Q: The target is a carrier domain-containing protein with this sequence: MTSDTTGVATVEEQGRSAPAADSATVLADLTRMLRSTLEEYGLEDAEITLGTTFHDDLEMESIDLVALSGTMREHYGDRVNFAAFIADLELDEIIALTVGELVDYIVASLRATES

The starting binder is this nanobody: QLQLQESGPGLVKPSETLSLTCTVSGGSGHFGVFYWSWIRQPPGKGLEWIGHIYRGESTDYNPSLKNRVTISVDTSKNQFSLKLSSVTAADTAVYYCARERRYSGEISSRGQGTLVTVSS

Where do they meet?

A: On a mostly helical face of the target, where acidic D88, E93, E101 and D104 accompany aromatic F85 and Y105, and a loop contributes L50. Numbering is sequential along each chain, with no antibody scheme. Every structure and outcome here is computed, and none is measured.

Q: The first round changes the binder's S28, in CDR1, which hydrogen-bonds to target D88. Is predicted binding better after S28N, or not?

A: Not better; about unchanged. Asparagine only grazes D88, and binder R55 loses a hydrogen bond to the backbone of target D104. The start remains the reference, meaning the best design so far, on which each round builds.

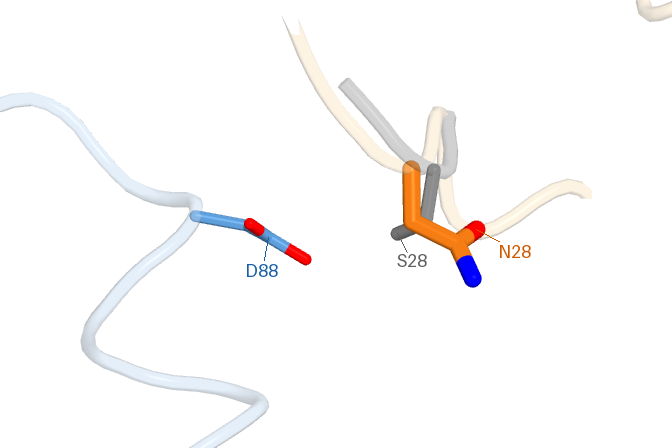
S28N beside target D88, with the old side chain gray, the new one orange and the target blue. These views use one predicted model apiece and draw its polar contacts as dashes; the text follows the consensus of the predictions, so the two can differ.

Q: Binder R101, in CDR3, forms a salt bridge with target E101, rests against A96 and hydrogen-bonds to the E93 backbone. Claim: R101G binds better than the reference. Agree or disagree?

A: Disagree; it is predicted to bind far worse, with no reliable placement. Glycine probably gives up an anchor on this acidic surface.

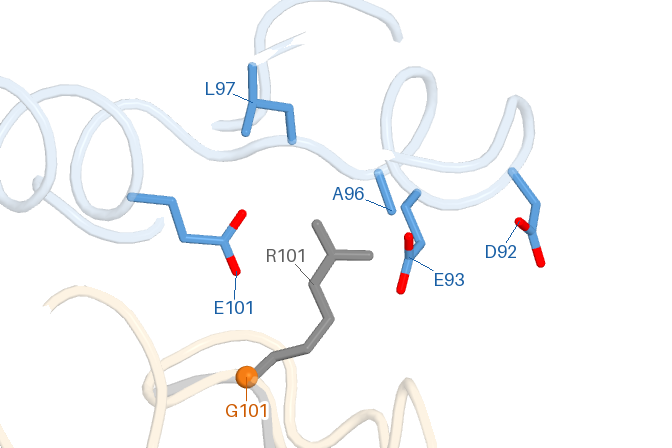
R101G laid onto the earlier pose, near target E93, A96 and E101.

Q: Binder Y103, also in CDR3, lies against target L50, G100, E101 and D104, hydrogen-bonding to D104 and the G100 backbone. Would Y103N be a stronger or weaker candidate?

A: Far weaker, the prediction suggests. No clear binding mode emerges, perhaps because asparagine offers neither the ring's surface nor its reach.

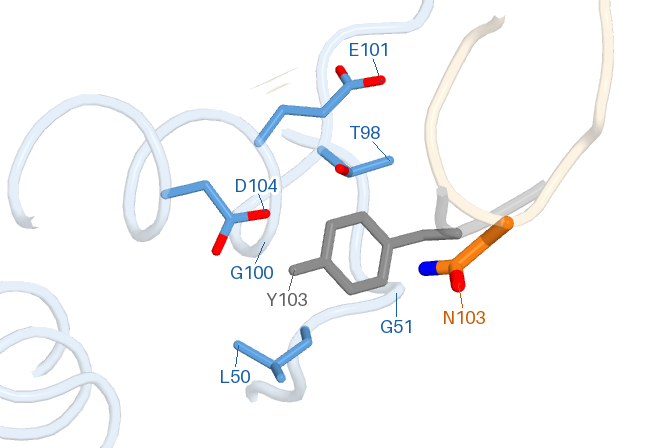
Y103N near target L50, G100, E101 and D104.

Q: Binder H30, in CDR1, contacts target F85 and Y105 and hydrogen-bonds to D88. Is predicted binding better after H30F?

A: No, it's far worse, and the pose is uncertain. Phenylalanine is aromatic but cannot supply that hydrogen bond, and its larger ring may fit poorly.

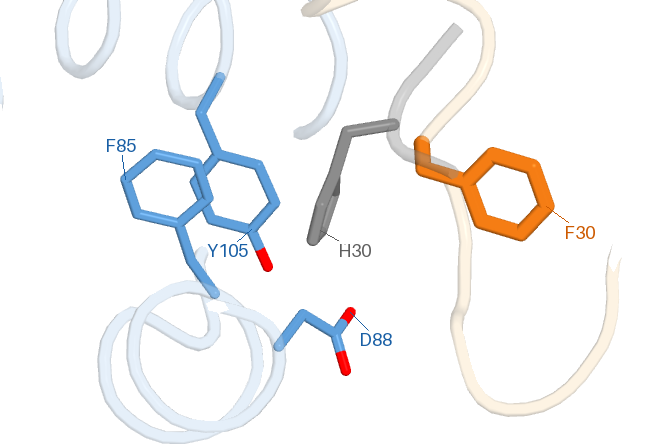
H30F near target F85, D88 and Y105.

Q: Binder R55, in CDR2, touches target V107 and bonds to the D104 backbone, close to positively charged R111. Claim: R55G, with Y103V replacing the ring beside target L50, improves binding. Agree?

A: Disagree; predicted binding is far worse, with no dependable pose. Losing the tyrosine could be enough, but the two effects can't be separated.

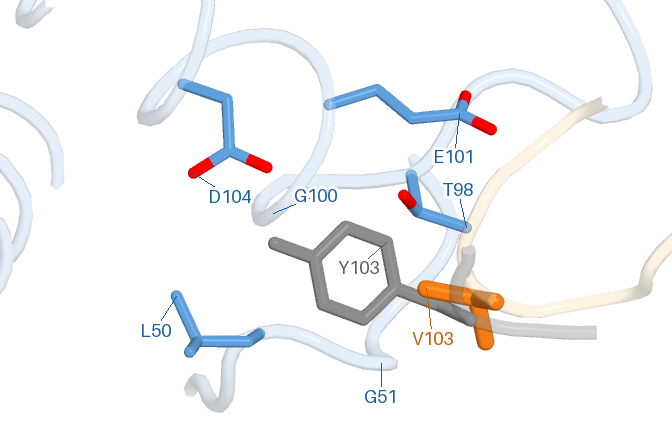
Y103V near target L50, G100, E101 and D104.

Q: Binder G32, in CDR1, just brushes target D104 and A108. Would G32K be stronger or weaker?

A: Much weaker, as modelled, and it has no settled position. There may be no room for lysine, or the loop may need glycine's flexibility.

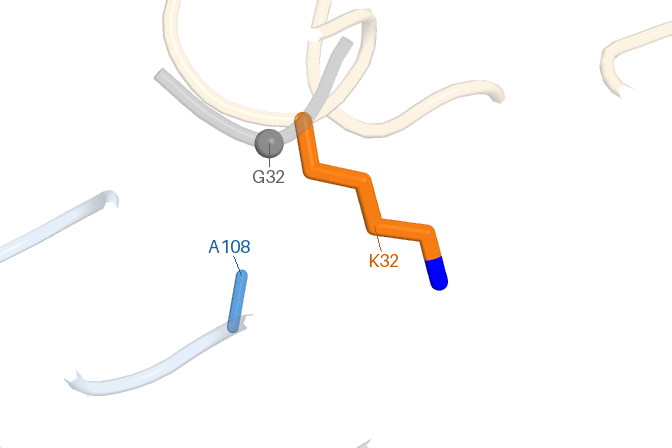
G32K beside target A108.

Q: Binder R99, in CDR3, forms a salt bridge with target E93, while Y103 bonds to target D104. Is binding better after R99Y plus Y103A?

A: No, it's predicted to be far worse. The binder can't be placed reliably, plausibly because a charge pair and the ring's packing disappear together.

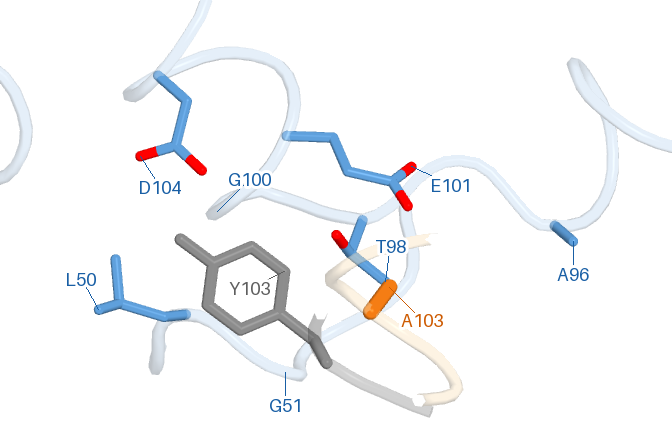
Y103A laid onto the earlier pose, near target L50, G100 and D104.

Q: Binder Y54, in CDR2, hydrogen-bonds to target D104. Claim: Y54F binds better than the reference. Agree or disagree?

A: Agree, it is predicted to bind better, and it becomes the reference. Phenylalanine loses the bond and only skims D104, so the contacts don't explain the gain.

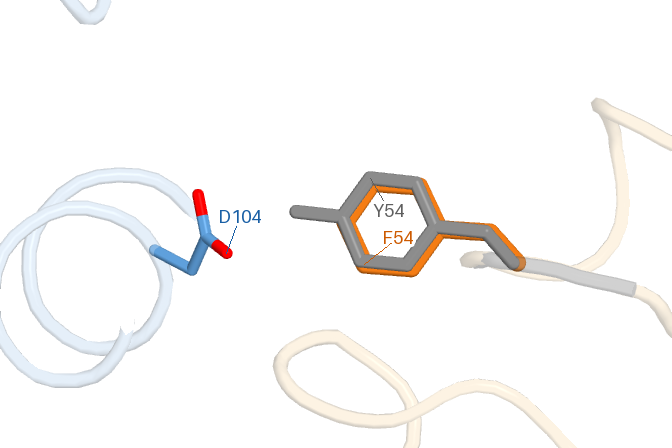
Y54F beside target D104.

Q: In this reference, binder Y103 keeps its packing and its bond to target D104. Would Y103K be stronger or weaker?

A: Far weaker in the prediction, without a convincing pose. Positive charge might suit the acidic neighbours, but apparently it can't replace the ring.

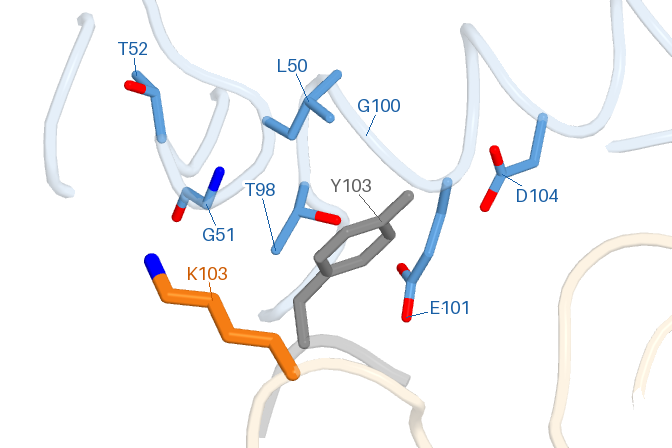
Y103K laid onto the earlier pose, near target L50, E101 and D104.

Q: Is predicted binding better after Y103W, at that same spot against target L50, G100, E101 and D104?

A: No, it's far worse. Tryptophan contacts target L50, T98, G100 and E101 and hydrogen-bonds to D104 and the G100 backbone, though it stops packing against D104. Those contacts hardly explain so large a drop; the bulkier ring may strain the fit.

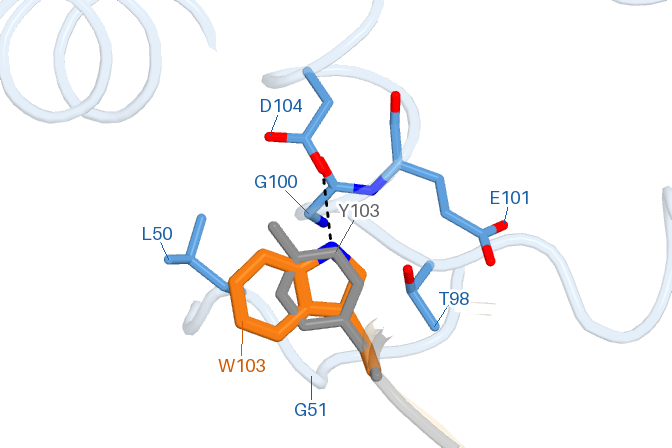
Y103W near target L50, T98, G100, E101 and D104.

Q: Binder R101 pairs with target E101, and Y103 bonds to target D104. Claim: R101D with Y103I binds better. Agree?

A: Disagree; computed binding is far worse. The pose changes, putting the aspartate against target Y105 and A108 and the isoleucine against A84 and Y105. Charge repulsion and the missing ring may both contribute.

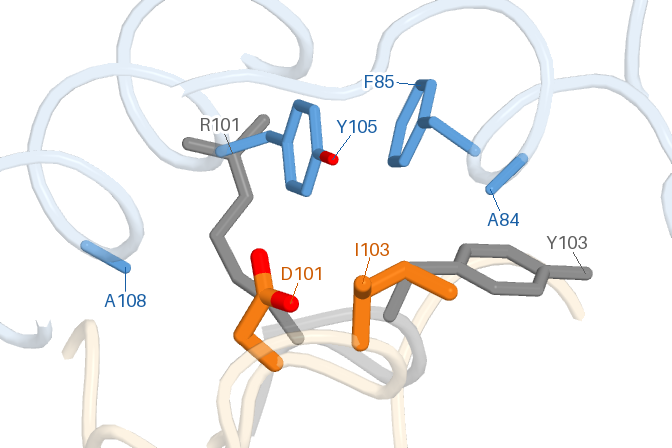
Y103I and R101D near target A84, Y105 and A108, with the old binder laid onto the new pose.

Q: Binder S28 still hydrogen-bonds to target D88. Would S28N be stronger or weaker with Y54F present?

A: Stronger, by prediction, so S28N joins the reference. Asparagine again only grazes D88, and binder V33 loses its packing against target D104. These contacts don't account for the gain, but a substitution can evidently rank differently in another background.

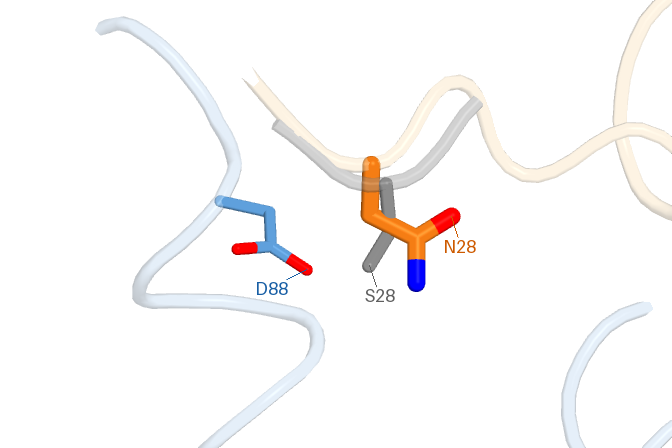
S28N beside target D88.

Q: Binder G29, in CDR1, has no stable target contact, while R55 touches target V107 and the D104 backbone, near R111. Is predicted binding better after G29A plus R55H?

A: Better, yes, and both are carried forward. Neither new residue holds a steady contact, but binder N28 now packs against and hydrogen-bonds to target D88, and binder V33 regains target D104. Alanine may steady CDR1, and histidine may ease repulsion from R111; neither can be credited alone.

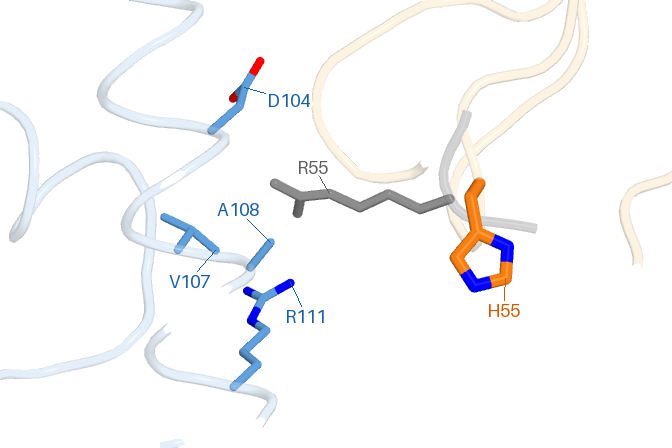
R55H near target D104, V107, A108 and R111.

Q: Binder R101 now rests against target E93 and A96, keeping its E93 backbone bond and E101 salt bridge. Claim: R101K binds better. Agree or disagree?

A: Disagree; it is expected to bind far worse. Lysine keeps the salt bridge and bonds to the A96 backbone, but loses the packing and the E93 bond. Arginine's broad, flat tip seems to matter beyond its charge.

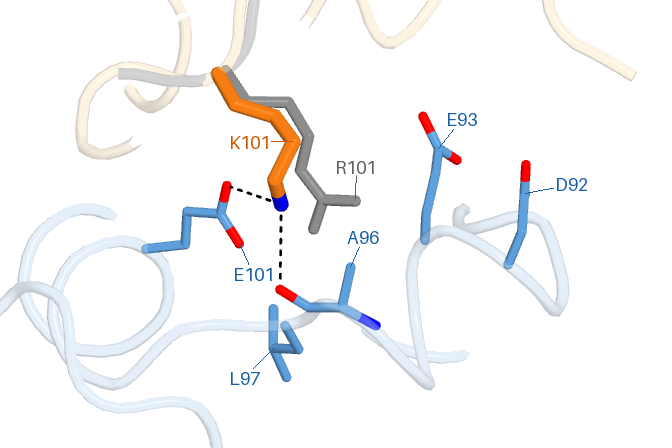
R101K near target E93, A96 and E101.

Q: Binder H30 sits against target F85, D88 and Y105, and Y103 against target L50 and D104. Would H30Y with Y103I be stronger or weaker?

A: Far weaker, as computed, with no trustworthy pose. Tyrosine may crowd the histidine's site while isoleucine fills the other poorly, though their shares are unknown.

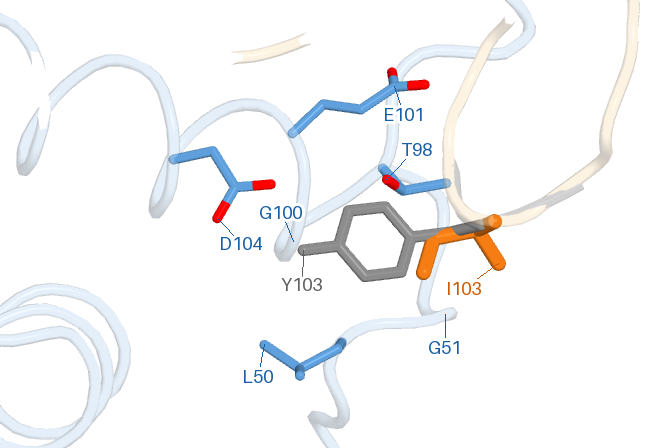
Y103I near target L50, G100, E101 and D104.

Q: Is predicted binding better after Y103L alone, replacing the tyrosine that touches target L50 and bonds to D104?

A: No, it's far worse, and the placement is unresolved. A hydrophobic side chain without the flat ring and hydroxyl seems insufficient.

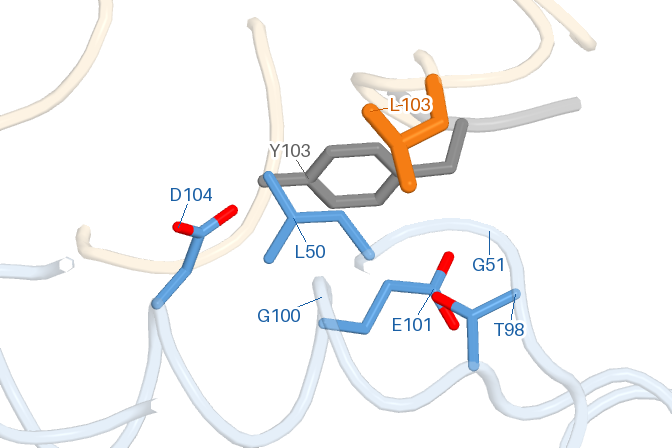
Y103L near target L50, G100, E101 and D104.

Q: Binder R101 and Y103 both contact target E101. Claim: R101S with Y103I binds better. Agree or disagree?

A: Disagree; modelled binding is far worse, with no well-defined pose. Serine can't form the salt bridge and isoleucine can't bond to target D104, so both probably cost something.

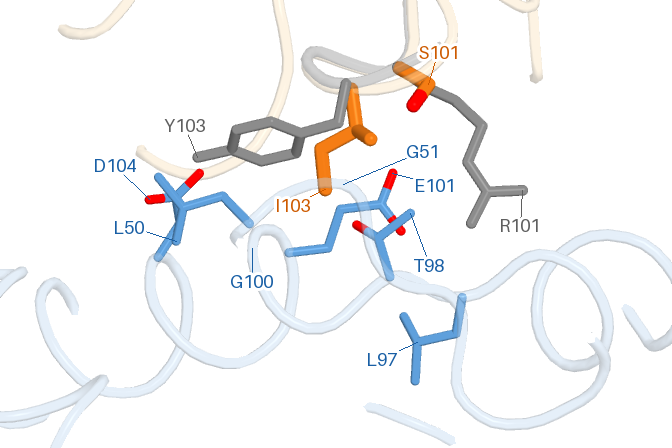
Y103I and R101S laid onto the earlier pose, near target L50, E101 and D104.

Q: Which design ranks highest overall?

A: The one carrying S28N, G29A, Y54F and R55H. It is predicted to bind far better than the start, with a confidently modelled interface: QLQLQESGPGLVKPSETLSLTCTVSGGNAHFGVFYWSWIRQPPGKGLEWIGHIFHGESTDYNPSLKNRVTISVDTSKNQFSLKLSSVTAADTAVYYCARERRYSGEISSRGQGTLVTVSS

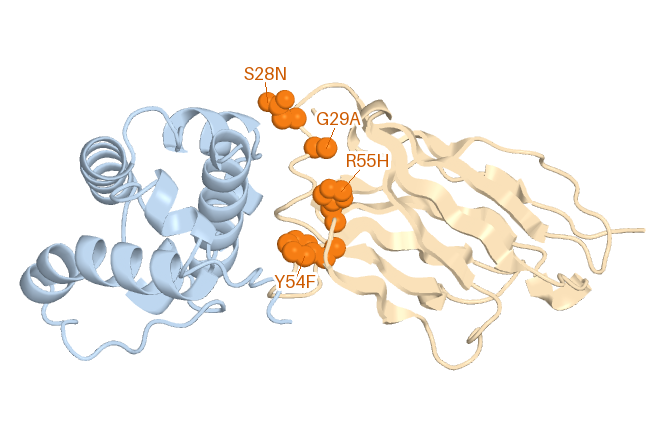
The final complex, with the target pale blue, the binder pale orange and side chains that differ from the start as orange spheres.

Q: What does this target want from a binder?

A: The predictions favor arginine at binder position 101, spanning target E93, A96 and E101, and tyrosine at 103, lying against target L50 and G100 and bonding to D104. Even lysine for that arginine, or tryptophan for that tyrosine, fares far worse. In CDR1 they favor histidine at 30, which combines packing against target F85 and Y105 with a bond to D88, and glycine over lysine at 32.

Binder R99 and R102 add salt bridges to target E93 and D104, and binder V33 packs against target F85 and Y105, though no substitution isolates their value. Around this core, the predictions favor phenylalanine at binder position 54, asparagine at 28 once that is present, and alanine at 29 together with histidine at 55.

They argue against shrinking or enlarging the central side chains, and against assuming that any positive charge suits an acidic face. Shape and hydrogen-bond geometry appear to matter too.